The target is large ribosomal subunit protein uL22, from bacteria.

Target sequence: MSEKVRALHKNSNISPQKAGLMADAIRGLNVDRAIAVLALSPTKSARLYEKVLKSAIANAEQNHGLDVDALFVSEAKADAGMTLKRFRPKGMGRMRKRFHRHSHLTVSVSERG

Starting nanobody, numbered sequentially along the chain: QVQLQESGGGLVQPGGSLRLSCAASGFLLFYRAMNWVRQAPGEGREWVSSITAIDGTTYYADSVKGRFTIARDNVKNTLYLLMDSLKSDDTAVYYCARSYFRHMFNIELYKSWGQGTQVTVSS

Predicted structure:
Amino acid sequence: MSEKVRALHKNSNISPQKAGLMADAIRGLNVDRAIAVLALSPTKSARLYEKVLKSAIANAEQNHGLDVDALFVSEAKADAGMTLKRFRPKGMGRMRKRFHRHSHLTVSVSERG
Amino acid sequence: QVQLQESGGGLVQPGGSLRLSCAASGFLLFYRAMNWVRQAPGEGREWVSSITAIDGTTYYADSVKGRFTIARDNVKNTLYLLMDSLKSDDTAVYYCARSYFRHMFNIELYKSWGQGTQVTVSS
Repeated sequence: MSEKVRALHKNSNISPQKAGLMADAIRGLNVDRAIAVLALSPTKSARLYEKVLKSAIANAEQNHGLDVDALFVSEAKADAGMTLKRFRPKGMGRMRKRFHRHSHLTVSVSERG
Repeated sequence: QVQLQESGGGLVQPGGSLRLSCAASGFLLFYRAMNWVRQAPGEGREWVSSITAIDGTTYYADSVKGRFTIARDNVKNTLYLLMDSLKSDDTAVYYCARSYFRHMFNIELYKSWGQGTQVTVSS
């Protein structure tokens, strides 16, 4: 059984729908390939997942002694986090609610067997 | 496939300078501990310098401290060893190698090695 090394970044300022598309794109890839996919994508979710993936890789190597050459993205997901309600300055109406959705971004890496 | 290729060696006078390069392919060197090791004629391998994965902390053998600088260029995926104030004792074949962070100071456990580049300091 492969050891799974997880990194979690709570309440990232990105919707779960947008983050989920990026998670889908990197899930199952060797870490070198996942890094390349994220680097080439111009999206905010790619920048956020780069940070999470780097944390998972560093933890896997430094704290768990895993072989970076054998690591793949064994888990990538975005779960709904907090939602902030914002009031817009007065304009067309007295007060308007805006919803700023956040996501919990998870990346886990594991050694392939 | 994983490959490491050293270059930049040559003949230099005492007190001179050289820059060694190690081009990496098949992996991203930013995410690995990278090391320089040298071997003088008839001698065992001697650790020279290392740089850690990601955060890039550098380490040097006492014999080269203050004279050598290890560096990396993540765009070119290339490791460097900048050598100043060269001495005849520095004459050796220089190898780059990758390792796990945990095994950075244990040459016997290094994963991949280049073919080496000769540095000769005339004395």

All structures and binding changes described here are computer predictions, not lab measurements.

The first step puts Y31L into the binder's CDR1 loop, and the result is a far better predicted binder. The tyrosine lies against target residues I35, K54 and I57, while the leucine sits against D32 and I57. Its neighbours gain contacts too: binder L28 meets target D32 and forms a backbone hydrogen bond with it, and binder F30 reaches target K54. The smaller, nonpolar side chain probably lets the loop settle more closely on the target. This variant becomes the reference, the design that new mutations are built on and compared with.

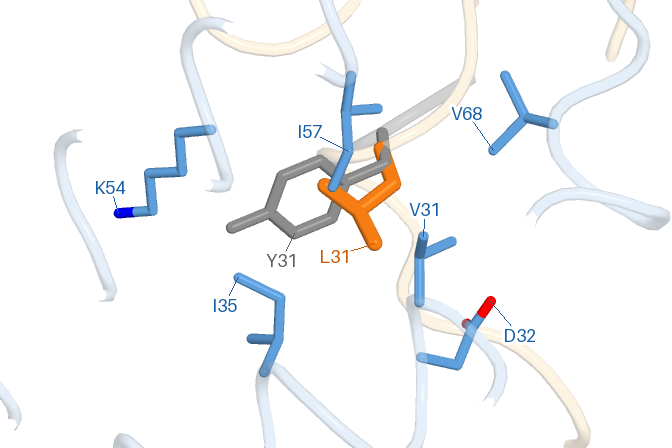
Y31L with target residues V31, D32, I35, K54, I57 and V68, showing the old side chain in gray, the new one in orange and the target's residues in blue. Each close-up shows one of several predicted models, with close polar atoms joined by dashes; the description keeps to bonds found in a majority of the models.

At the same position, L31W is predicted to destabilize the complex severely. Where leucine rests against target D32 and I57, the tryptophan variant cannot be placed reliably, so there are no new contacts to interpret. Taken with the tyrosine result, this suggests that a large aromatic ring fits poorly here. The reference keeps L31.

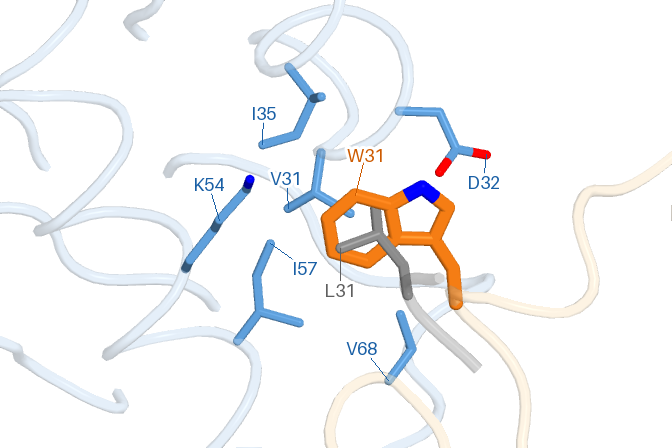
L31W with target residues V31, D32, I35, K54, I57 and V68.

In CDR3, F101L leaves predicted binding about the same. Phenylalanine and leucine both lie against target E61 and Q62, and both make a backbone hydrogen bond to E61. The aromatic ring appears to add little that leucine cannot supply. The mutation is not carried forward.

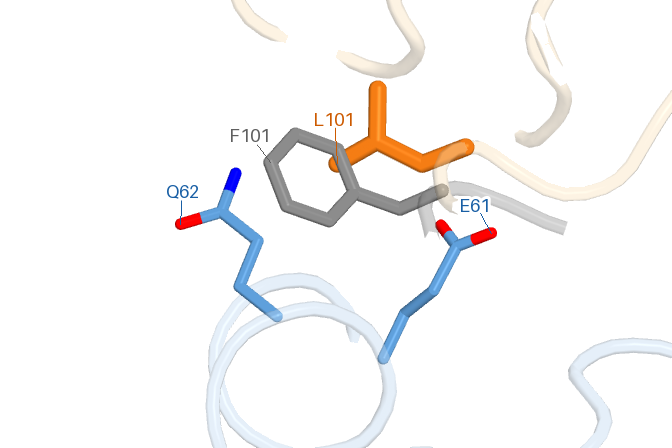
F101L beside target residues E61 and Q62.

Back in CDR1, L28K is predicted to impair binding greatly. Lysine preserves the leucine's contact with target D32, including the backbone hydrogen bond, but loses the contact with target I35. A positive charge beside an aspartate might look attractive, yet no salt bridge appears. The likely cost is giving up a nonpolar contact with isoleucine and getting nothing in return. L28 stays.

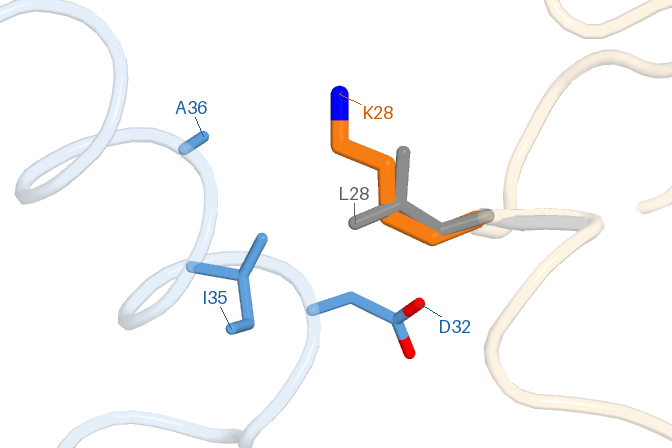
L28K with target residues D32, I35 and A36.

The next step, R32H in CDR1, gives a much poorer predicted binder. The arginine forms salt bridges with two target aspartates, D32 and D69. Histidine, shorter and mostly uncharged at neutral pH, instead hydrogen bonds to D69 and touches target V68. Elsewhere, binder A53 gains a backbone hydrogen bond to target Q62, while binder L28 loses its own to target D32. The new contacts apparently cannot make up for the lost charge pairing and hydrogen bond, and R32 is retained.

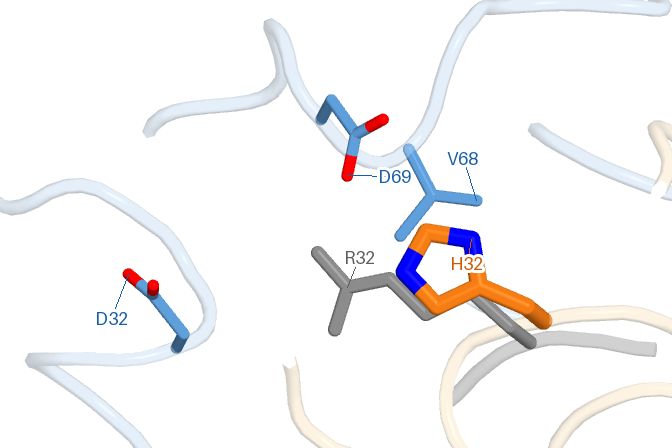
R32H with target residues D32, V68 and D69.

The CDR3 mutation Y100T is predicted to improve binding. Tyrosine leans on target D67 and hydrogen bonds to it, whereas threonine only grazes target E61. The contacts do not explain the gain, since the interface seems to lose more than it acquires. The variant with T100 becomes the reference.

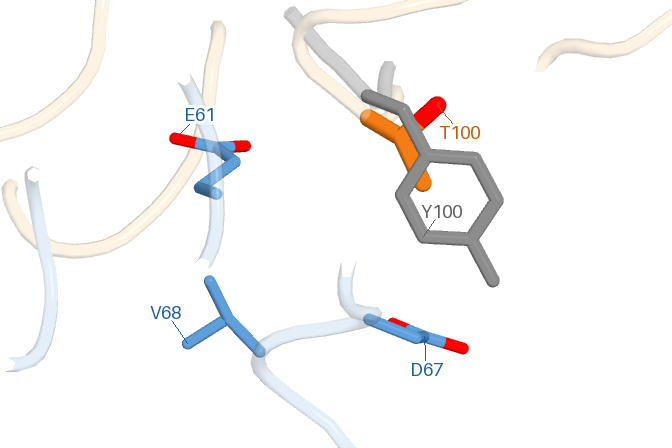
Y100T with target residues E61, D67 and V68.

With threonine now next door, F101L is tried again and is predicted to be harmless, though no real help. The backbone hydrogen bond to target E61 persists, as do the contacts with E61 and Q62. The change at binder position 100 does not seem to make its neighbour any more selective, and the reference keeps F101.

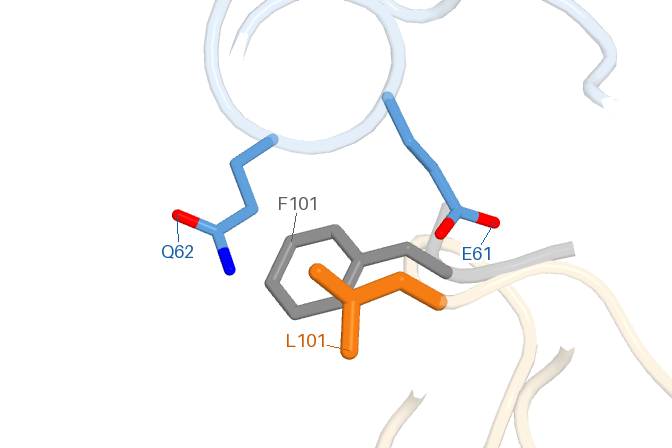
F101L beside target residues E61 and Q62.

In CDR1, F30E is predicted to stabilize the complex. Phenylalanine lies against target I35 and K54, while glutamate forms a salt bridge with K54. Binder L31 also picks up a contact with I35, so that nonpolar target residue still has partners. A ring can rest along a lysine's hydrocarbon stem, but a carboxylate complements its charged tip, which plausibly accounts for the gain. E30 joins L31 and T100 in the reference.

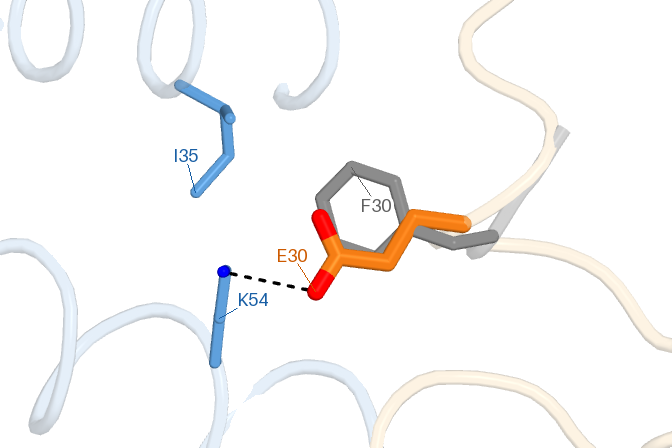
F30E with target residues I35 and K54.

Next comes L31A, which makes the nanobody a poorer predicted binder. In the current reference, the leucine nestles among target V31, D32, I35 and I57, a mostly hydrophobic patch. Alanine's lone methyl group makes only glancing contact with target D32 and V68. Together, the variants at this position suggest a preferred size, with tyrosine and tryptophan too bulky and alanine too small to cover the patch. Leucine stays.

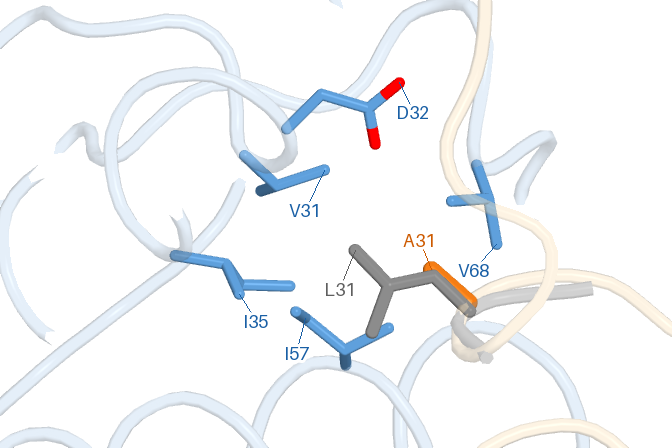
L31A with target residues V31, D32, I35, I57 and V68.

One position earlier, E30Y is predicted to be very harmful. Tyrosine still touches target K54, but the salt bridge is gone. Binder L31 also loses its contact with target I35, although binder R32 gains one with target V68. Both aromatic residues tried at position 30 fare worse than glutamate, which supports the idea that charge matters more than bulk opposite this lysine. The reference keeps E30.

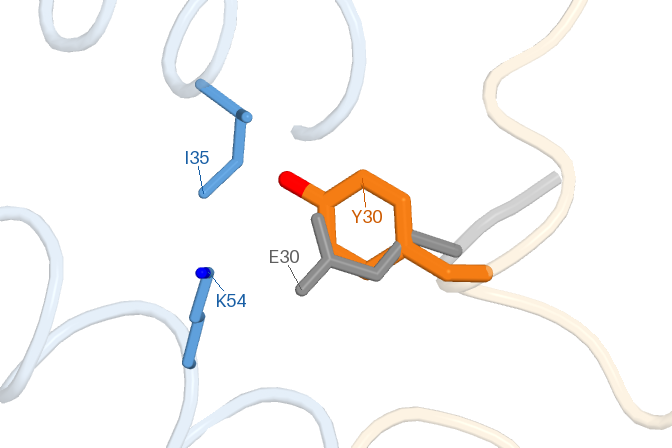
E30Y with target residues I35 and K54.

Returning to CDR3, F101K has little effect on predicted binding. Lysine is charged and flexible, yet it reproduces the phenylalanine's contacts with target E61 and Q62, along with the backbone hydrogen bond to E61. It forms no salt bridge with that glutamate. When such different side chains behave alike, the main chain is probably doing the important work. The reference is unchanged.

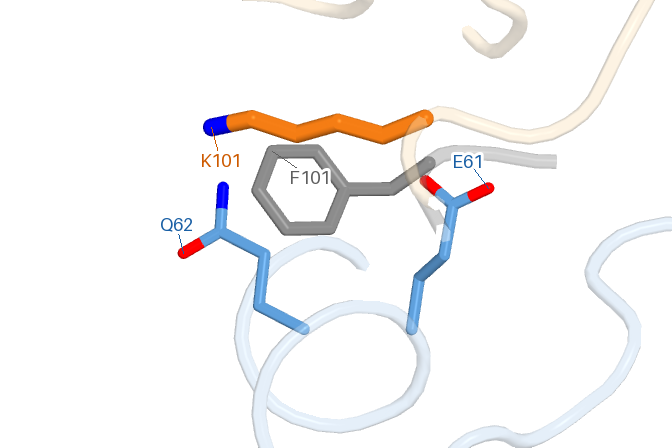
F101K beside target residues E61 and Q62.

At the base of CDR3, R98A is predicted to impair binding. Arginine makes a salt bridge with target D69, and alanine has no lasting contact with the target. Binder R32 pairs with the same aspartate in the reference, but the result suggests that the second arginine makes a contribution of its own. R98 is kept.

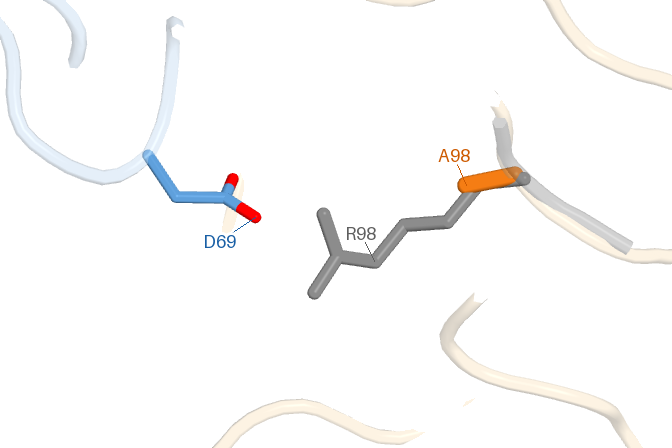
R98A with target residue D69.

In CDR1, R32Y is predicted to destabilize the complex strongly. Tyrosine lies against target V68 and D69 and hydrogen bonds to D69, but it cannot reproduce the arginine's salt bridges to D32 and D69. The effect spreads along the loop: binder L28 loses its backbone hydrogen bond to target D32, and binder L31 loses touch with target V31 and I57. As with histidine, a hydrogen bond seems a poor substitute for the charge, and the arginine may also help hold CDR1 in position. R32 stays.

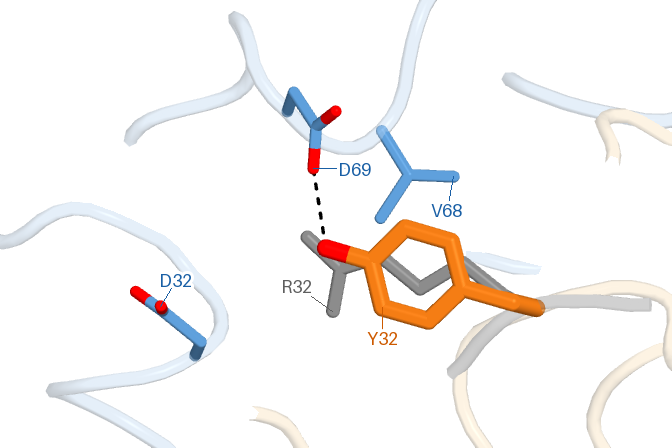
R32Y with target residues D32, V68 and D69.

The CDR3 mutation F101P yields a poorer predicted binder. Proline still touches target E61, but both the backbone hydrogen bond to it and the contact with target Q62 disappear. Unlike phenylalanine, leucine and lysine, proline has no backbone NH to donate, and its ring restricts the shape of the loop. That fits the inference that this position works mainly through its backbone. The reference retains F101.

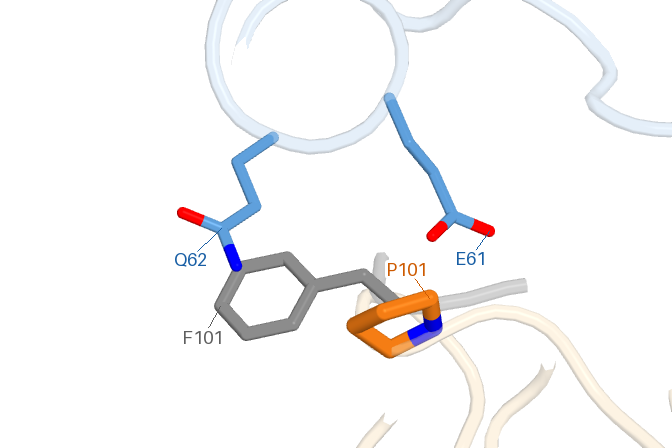
F101P beside target residues E61 and Q62.

Further along CDR3, K111S is predicted to be harmless, with no clear change either way. Lysine forms salt bridges with target D67 and D69, while serine makes no consistent contact. The contacts alone do not explain why this loss is tolerated when the one at binder position 98 is not. A salt bridge in a model is evidently no guarantee that a residue matters. The mutation is not adopted.

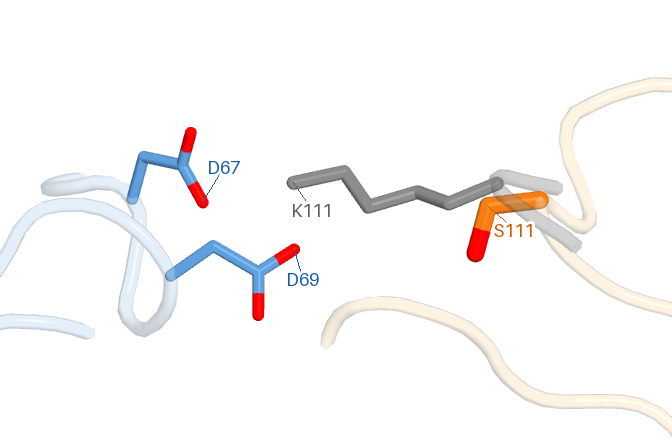
K111S with target residues D67 and D69.

In the same loop, T100K is predicted neither to improve nor to impair binding appreciably. Threonine's light touch on target E61 gives way to a lysine contact with target D67, without a salt bridge, and binder L31 loses its contact with target I35. Tyrosine and lysine both reach D67 and neither outperforms threonine, so touching it from this position seems to offer little. T100 stays.

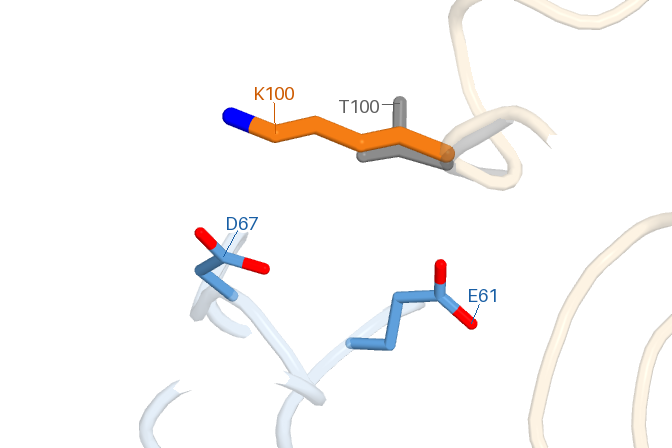
T100K with target residues E61 and D67.

The best design overall carries F30E, Y31L and Y100T. It is a far better predicted binder than the starting nanobody, and its interface is modelled with confidence.

Final sequence: QVQLQESGGGLVQPGGSLRLSCAASGFLLELRAMNWVRQAPGEGREWVSSITAIDGTTYYADSVKGRFTIARDNVKNTLYLLMDSLKSDDTAVYYCARSTFRHMFNIELYKSWGQGTQVTVSS

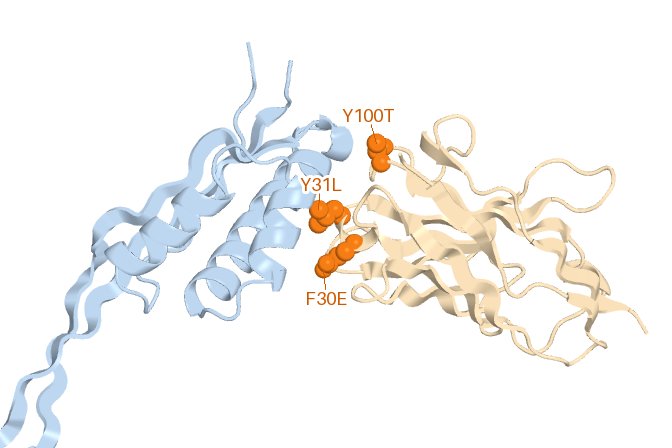
The whole final complex, with the target in pale blue, the binder in pale orange and the side chains that differ from the start as orange spheres.

Against this largely helical face of uL22, the predictions favor a CDR1 that combines well-sized nonpolar side chains with complementary charges. Leucine at binder position 31 covers the patch formed by target V31, I35 and I57, and leucine at position 28 adds contact with I35 and a backbone hydrogen bond to target D32. Glutamate at position 30 pairs with target K54, and arginine at position 32 spans target D32 and D69. From CDR2, binder I54 rests against target K54, I57 and A58, though no mutation tests its importance.

In CDR3, the predictions favor arginine at position 98, facing target D69, and a residue at position 101 that keeps the backbone hydrogen bond to target E61, with phenylalanine, leucine and lysine serving about equally. Position 100 does well with threonine or lysine, and position 111 accepts serine in place of lysine.

The binder choices they disfavor are large aromatics or alanine at 31, lysine at 28, aromatics at 30, histidine or tyrosine at 32, alanine at 98, tyrosine at 100 and proline at 101. The largest predicted penalties all fall in CDR1, so its fit and its charge pairs are the features most worth protecting.